Side-chain changes in a minibinder against an Actinomyces glyoxalase-family protein

The binder covers a run of β-strands, a short helix bearing a tryptophan, and the neighbouring loops on a glyoxalase/fosfomycin resistance/dioxygenase domain-containing protein from Actinomyces. All structures and effects on binding described here are computed predictions, not laboratory measurements.

Target sequence: MKADLSAYITFEGRAREALEHYQTALGGKVLIETFRKWGIPTAPGHEDDVVYGVLRTDDGFVLRVKDRASDEEPVEQGTAWALCLNGEEAERLTACWNALTEGATIIEPLQEMPWGDLNGALIDAFGIRWSVNIGSSE

Starting binder, a helical protein of 92 residues: SNEEYKRRVAAELEEELPRMLEAPRLYEVLYSPEVRAKLEELFEIMGEIALADVTDEEIEELVEKYKRKYAELAELLRKKVAEKEAEEARRQ

The two are predicted to dock like this:
């Protein structure tokens, strides 16, 4: 199989909710595995958290998620990185943006830039930074 | 159909591994980062079978890879249990 590259995002108990939100926004199929299903130790009451989750989007790219196990480092998302959604399909990408804004903090609204693209930035409801760019199809 | 085959294969693989992991003496070794990494390799293969655009021939190759990784995990678990038991014996 060819190599792939994706974000692999760790959450604090919200990975399922986040992955399903991204599935709604981006389309595609998901697989979710839990600590309970596999008998993998974690904090009491968190057995149904996600030990491994994956979304393969309708465009064929992949997002991976998991919830932090009790023995792992605390999650710090930081300010240094973002997911970038870029393309030319304005109606579809605007719909993706609108879905991502639910519960989000808008950093820059989706708006026309001097060079003609639409561009926006947000921190989603789960603390993940996104940039969306919609190029003109010329 | 290929989608029905993919779902059936993924379900079969998902049923085999949890029984091995439920053994009581394995519980603490499942905290090991090395064990967790091996489990993740198996999860990745299951995800490819279930979700990726793969042919039936590629699925058969992924199943063989899964079986090899499964055997590696079984050996790793035996090693980790032996290490744990040796550590406990030294404390006596």
């Amino acid at each position: 199989m060819k190599a792939d590259l994706s974000a692999y995002i760790t959450f604090e108990g919200r990975a399922r909710e986040a992955l399903e939100h991204y599935q709604t926004a981006l389309g595609g199929k998901v697989l979710i595995e839990t600590f309970r299903k596999w008998g993998i130790p974690t904090a009491p009451g968190h057995e149904d958290d996600v030990v491994y989750g994956v979304l393969r989007t309708d465009d064929g790219f992949v997002l991976r998620v998991k919830d932090r196990a009790s023995d792992e480092e605390p999650v710090e998302q930081g300010t240094a990185w973002a997911l970038c959604l870029n393309g030319e399909e304005a109606e579809r990408l605007t719909a993706c943006w609108n879905a991502l804004t639910e519960g989000a903090t808008i950093i820059e609204p989706l708006q026309e830039m001097p060079w003609g693209d639409l561009n926006g930035a947000l921190i989603d409801a789960f603390g993940i930074r996104w940039s969306v760019n919609i190029g003109s199809s010329e | 159909s290929n989608e029905e085959y993919k779902r059936r294969v993924a379900a079969e693989l998902e049923e085999e591994l949890p029984r091995m992991l439920e053994a009581p003496r394995l519980y603490e070794v499942l905290y090991s980062p090395e064990v967790r990494a091996k489990l993740e390799e198996l999860f990745e293969i299951m995800g490819e079978i279930a979700l990726a655009d793969v042919t039936d021939e590629e699925i058969e190759e992924l199943v063989e890879k899964y079986k090899r990784k499964y055997a590696e995990l079984a050996e790793l678990l035996r090693k980790k249990v032996a290490e744990k038991e040796a550590e406990e014996a030294r404390r006596q």

The binder's first helix lies against target Trp38, its second meets target Pro41, and its third runs across the strands. Each mutant is made from the incumbent, the best design so far, and is compared with it.

The first mutant changes binder Glu40 to Leu in the third helix, where the glutamate rests against target Tyr8 and hydrogen-bonds to it. Predicted binding is essentially unchanged, and the starting design remains the incumbent. The leucine meets target Tyr52, but binder Arg36 and Phe43 lose target Ile40, and Arg36 loses its hydrogen bond to the backbone of target Pro41. Gains and losses may cancel.

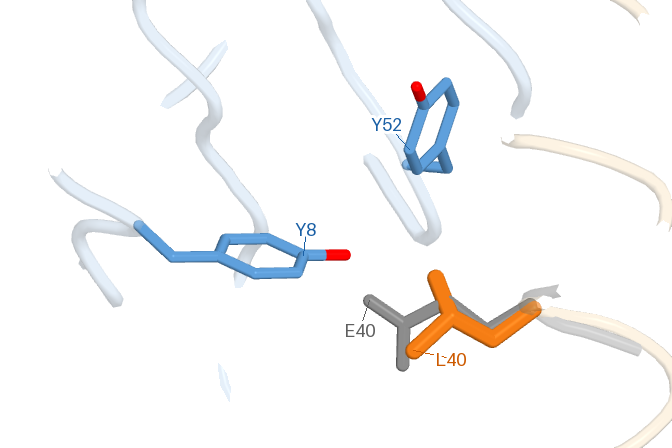
Binder Glu40 to Leu beside target Tyr8 and Tyr52, with the old side chain gray, the new one orange and target residues blue. The close-ups each come from a single predicted structure, whose polar contacts are dashed; the discussion ignores those that don't recur across predictions.

Binder Glu40 to Val replaces the same partner of target Tyr8. This mutant scores above the starting design and becomes the incumbent. The valine only grazes target Tyr8, Val51 and Tyr52. Binder Arg36 again loses its backbone hydrogen bond but gains target Val51, while binder Phe43 gains target Glu33. Since leucine gives no benefit, valine's compactness may matter more than its hydrophobicity, letting its neighbours settle against the target.

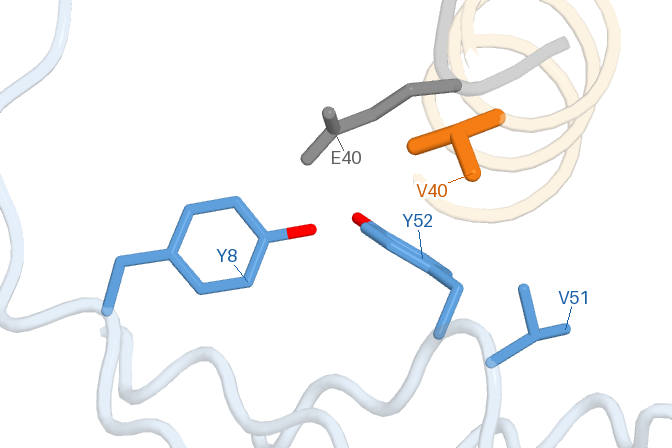
Binder Glu40 to Val, with target Tyr8, Val51 and Tyr52.

Early in the third helix, binder Pro33 to Tyr alters a residue that just brushes target Asp71. The change is predicted to be harmless but offers no advantage, and it is not kept. The tyrosine only skims target Asp71 and Glu72, which suggests that a ring has little to rest on here.

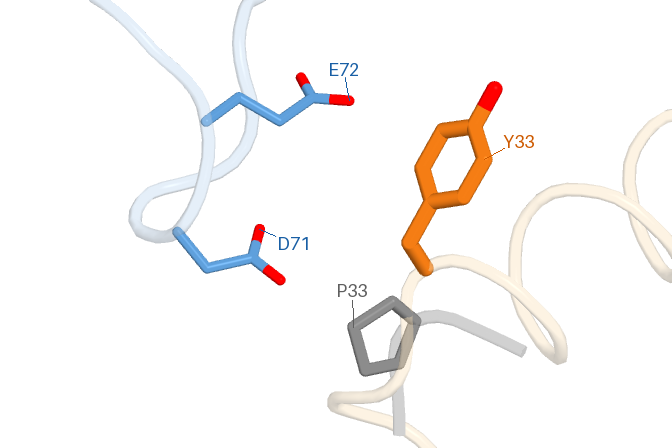
Binder Pro33 to Tyr, with target Asp71 and Glu72.

Binder Arg36 to Lys exchanges a third-helix residue that lies against target Val51 and forms a salt bridge with target Asp71. Predicted binding is reduced, so arginine stays. Lysine pairs with both Asp71 and Glu72 but leaves Val51, and binder Phe43 loses target Glu33. Positive charge alone appears insufficient, and arginine's longer reach and flat end may fit better.

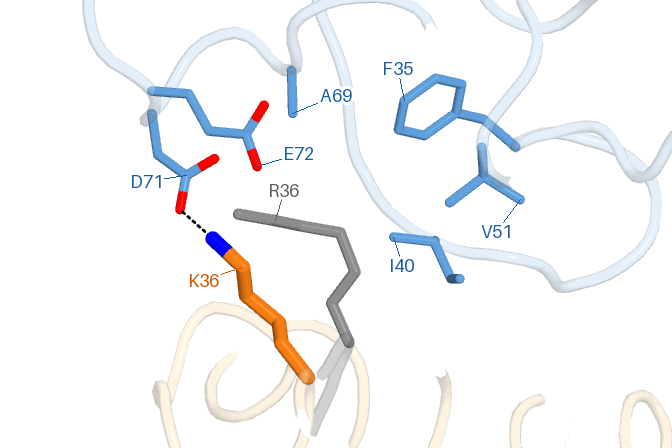
Binder Arg36 to Lys, with target Phe35, Val51, Asp71 and Glu72.

In the middle of the third helix, binder Phe43 to Tyr adds a hydroxyl to a ring surrounded by target Glu33, Trp38, Ile40, Val51 and Tyr52. The mutant scores far below the incumbent and is dropped. It cannot be placed reliably on the target, so its contacts are unknown. The largely nonpolar pocket plausibly lacks room or a suitable partner for the hydroxyl.

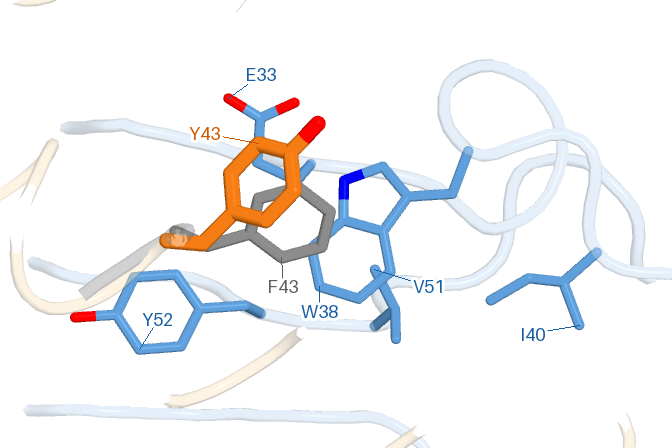
Binder Phe43 to Tyr, with target Glu33, Trp38, Ile40, Val51 and Tyr52.

Binder Glu44 to Leu changes the adjacent residue, which leans on target Tyr52. This is predicted to weaken binding and is not retained. The leucine contacts target Tyr52 and Arg64, while several contacts shift elsewhere. It cannot complement the charge of Arg64, with which Glu44 forms a salt bridge in the starting design, and that may be the cost.

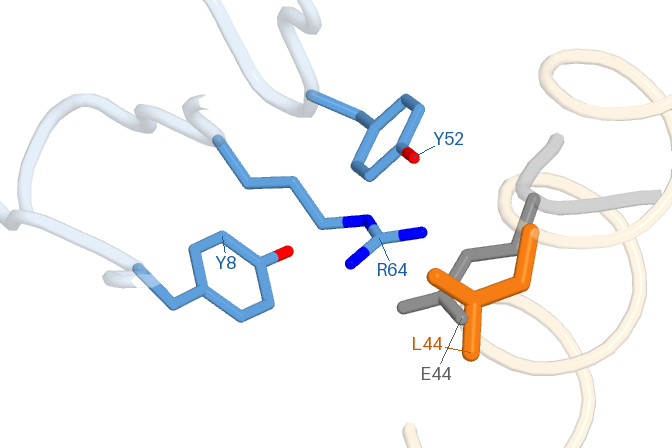
Binder Glu44 to Leu, with target Tyr8, Tyr52 and Arg64.

A double mutant combines binder Leu39 to Ile, at a third-helix contact with target Ile40, and Phe43 to Trp in the pocket. The pair is predicted to be harmful and is set aside. Tryptophan keeps the phenylalanine's partners and isoleucine turns to target Trp38, but binder Pro18 loses Trp38 and binder Arg36 loses target Val51 and Asp71. The larger ring may displace the binder, although neither change is tested alone.

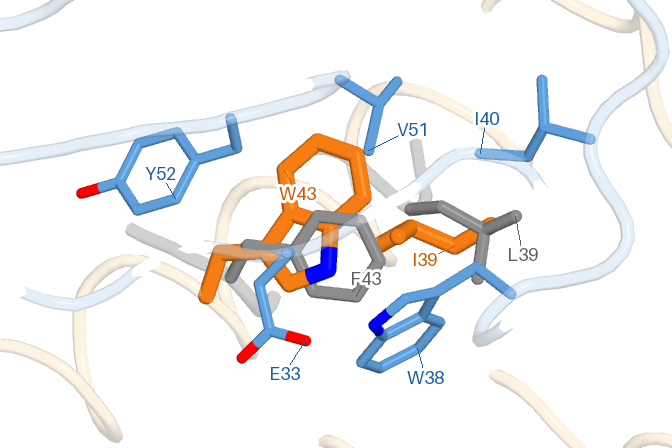
Binder Leu39 to Ile and Phe43 to Trp, with target Glu33, Trp38, Ile40, Val51 and Tyr52.

Binder Tyr31 to Asn, at a second-helix contact with target Pro41, comes together with Phe43 to Arg in the pocket. Predicted binding is greatly reduced, and both are discarded. No dependable arrangement of the complex emerges. Burying a charge in the pocket is a likely cause, but a contribution from the asparagine cannot be excluded.

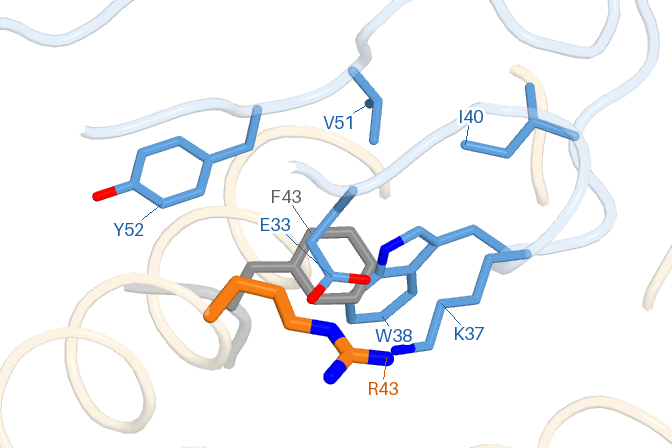
Binder Phe43 to Arg, with target Glu33, Lys37, Trp38, Ile40, Val51 and Tyr52.

Another mutant pairs binder Pro33 to Asn, near target Asp71, with Leu51 to Trp at the far end of the third helix, where leucine covers target Lys29, Val30, Leu31 and Arg56. It scores far below the incumbent, which stands. Its position on the target is uncertain. Tryptophan may be too bulky for this strand surface, though the two effects cannot be separated.

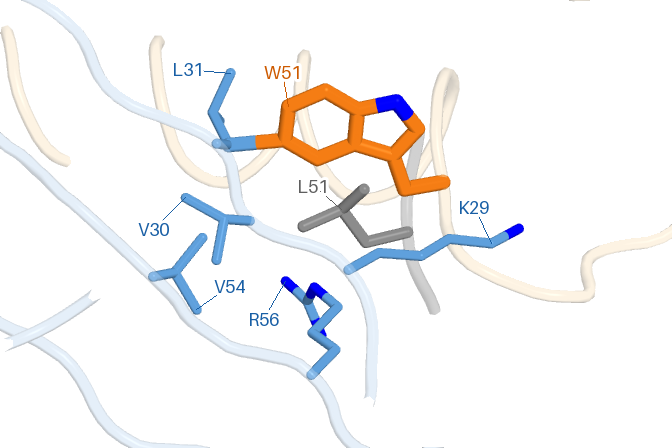
Binder Leu51 to Trp, with target Lys29, Val30, Leu31, Val54 and Arg56.

Binder Arg36 to Val puts a short nonpolar residue in place of the one spanning target Val51 and Asp71. The change is predicted to diminish binding and is rejected. Valine touches target Ile40 and can form no salt bridge. Taken with the lysine result, this suggests that the site favors arginine's charge and shape together.

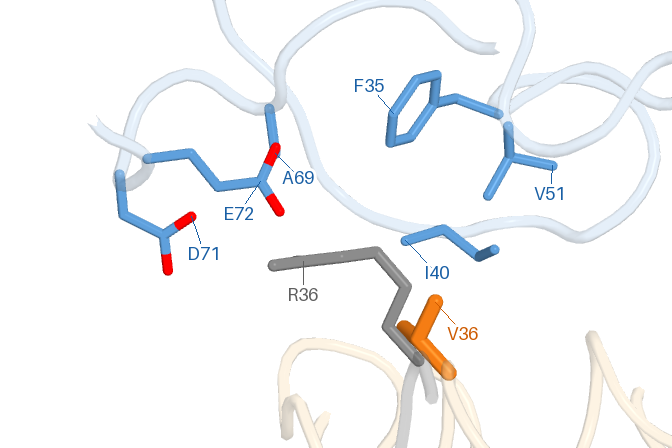
Binder Arg36 to Val, with target Phe35, Ile40, Val51 and Asp71.

Binder Glu48 to Gln neutralizes a third-helix residue in marginal contact with target Met1 and Arg56. Predicted binding is about the same, and the incumbent stays. Glutamine makes equally faint contacts, so the charge probably contributes little.

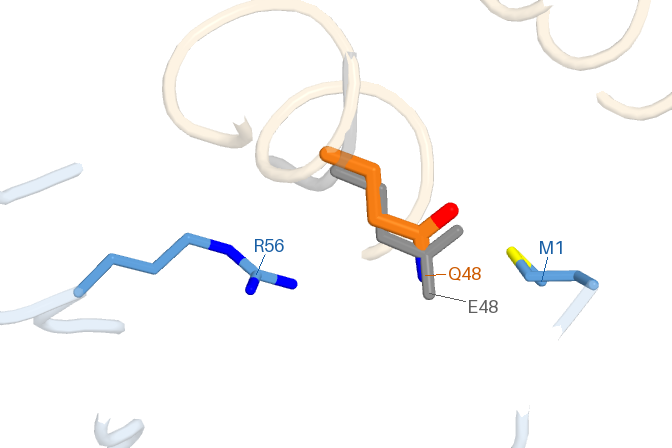
Binder Glu48 to Gln, with target Met1 and Arg56.

Further along that helix, binder Ala50 to Leu enlarges a residue that scarcely reaches target Leu31. Predicted binding is improved, and the mutant, which also carries Val40, becomes the incumbent. The leucine still only brushes Leu31, while binder Tyr27 gains contact with target Pro41. These contacts do not clearly explain the gain.

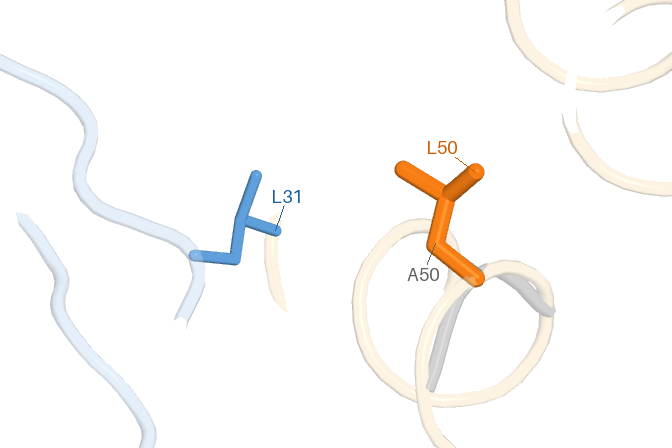
Binder Ala50 to Leu, with target Leu31.

Binder Leu51 to Asp changes the neighbour now resting on target Lys29, Val30 and Arg56. It is predicted to weaken binding severely and is not carried forward. The mutant finds no reliable placement. Despite the positive charges nearby, this patch seems to need nonpolar contact that a short carboxylate side chain cannot supply.

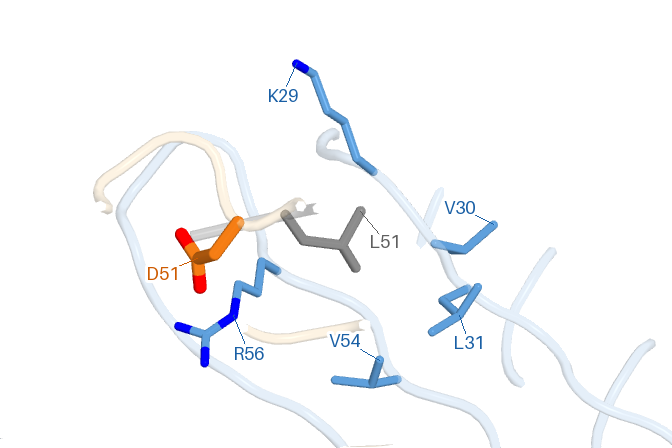
Binder Leu51 to Asp, laid onto the earlier design's pose, with target Lys29, Val30, Leu31, Val54 and Arg56.

Binder Pro18 to Lys and Tyr31 to Lys are made together. The proline, in the first helix, touches target Trp38, and the tyrosine touches target Pro41. The mutant scores far above the incumbent and replaces it. Binder Lys18 lies along target Lys37 as well as Trp38, and binder Lys31 keeps the Pro41 contact. Removing a mid-helix proline may steady the helix while the longer side chain extends its reach, but neither change can be credited alone.

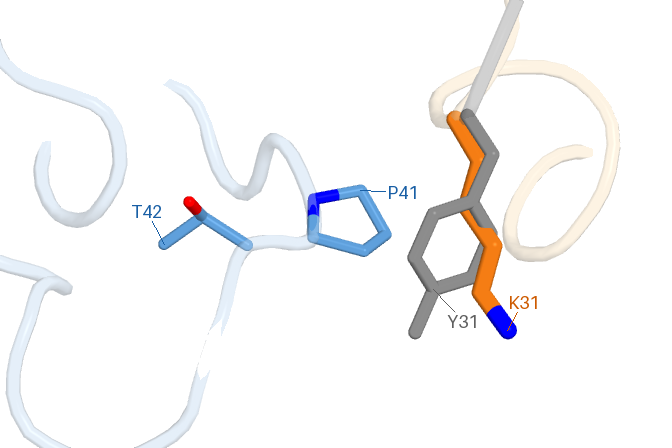
Binder Tyr31 to Lys, with target Pro41 and Thr42.

Binder Leu21 to Glu alters another first-helix partner of target Trp38. Predicted binding is reduced, so leucine is retained. The glutamate leaves Trp38 and hardly reaches target Lys37, although binder Lys18 gains a hydrogen bond to the Lys37 backbone. The loss of nonpolar cover on the tryptophan probably outweighs that bond.

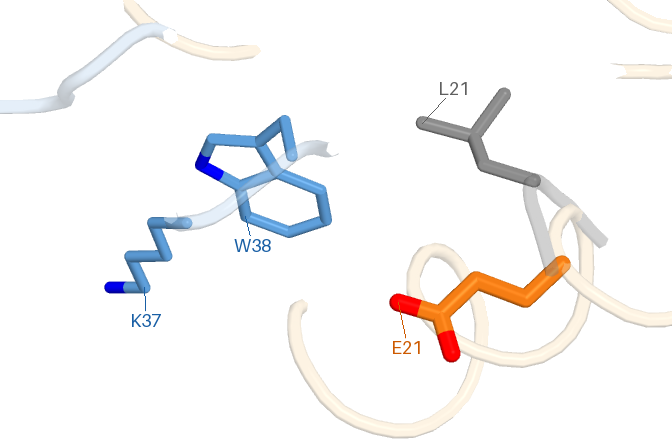
Binder Leu21 to Glu, with target Lys37 and Trp38.

Binder Tyr27 to Leu, at a second-helix contact with target Pro41, accompanies Pro33 to Lys at the fringe of target Asp71. The mutant scores about level with the incumbent, and neither change is kept. Leucine preserves the Pro41 contact, and lysine meets Asp71 and hydrogen-bonds to its backbone. Such a bond at the rim may gain little over bonding to water.

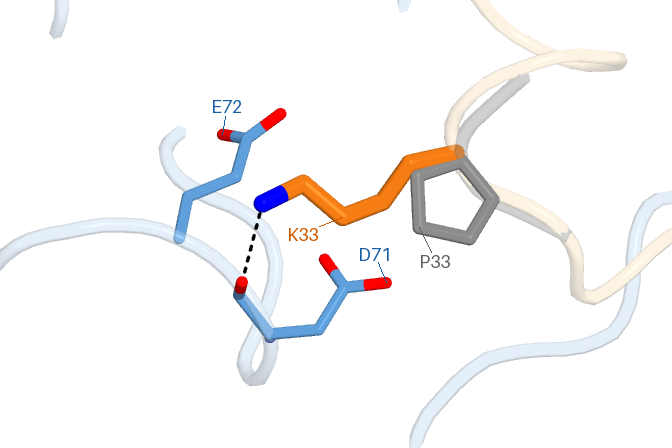
Binder Pro33 to Lys, with target Asp71 and Glu72.

In the fourth helix, binder Leu62 to Ile reshapes a side chain lying against target Met1. Predicted binding is effectively unchanged, and leucine stays. Isoleucine all but loses the contact, which therefore seems dispensable.

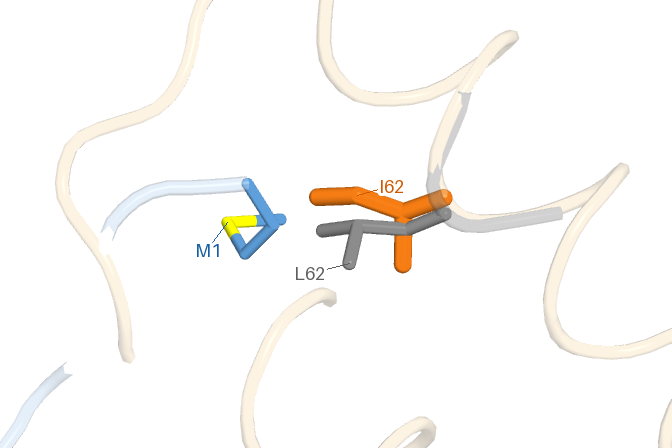
Binder Leu62 to Ile, with target Met1.

The best design overall carries Pro18 to Lys, Tyr31 to Lys, Glu40 to Val and Ala50 to Leu. It scores far above the starting design, and its interface is predicted with confidence.

Final binder sequence: SNEEYKRRVAAELEEELKRMLEAPRLYEVLKSPEVRAKLVELFEIMGEILLADVTDEEIEELVEKYKRKYAELAELLRKKVAEKEAEEARRQ

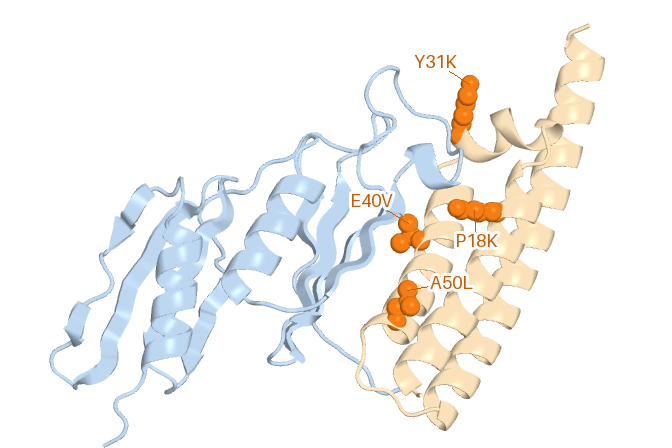
The whole final complex, with the target pale blue, the binder pale orange and the side chains that differ from the start as orange spheres.

Against this target, the predictions favor a binder with closely fitted nonpolar anchors. These are phenylalanine at binder position 43, between target Trp38, Val51 and Tyr52; leucine at 51, on the strands around target Val30; and leucine at 21, covering Trp38 alongside binder Leu17 and Met46. Around them, the predictions prefer arginine at 36 to pair with target Asp71, glutamate at 44 near target Tyr52 and Arg64, a compact valine at 40, leucine at 50 and, as a pair, lysines at 18 and 31.

Binder positions 27, 33, 48 and 62 appear to tolerate some variation without benefit. The predictions argue against an acidic residue at 21 or 51, a shorter side chain at 36, leucine at 44, and even an added hydroxyl at 43. Tryptophan or arginine at 43 and tryptophan at 51 also look unfavorable, though that evidence comes only from double mutants.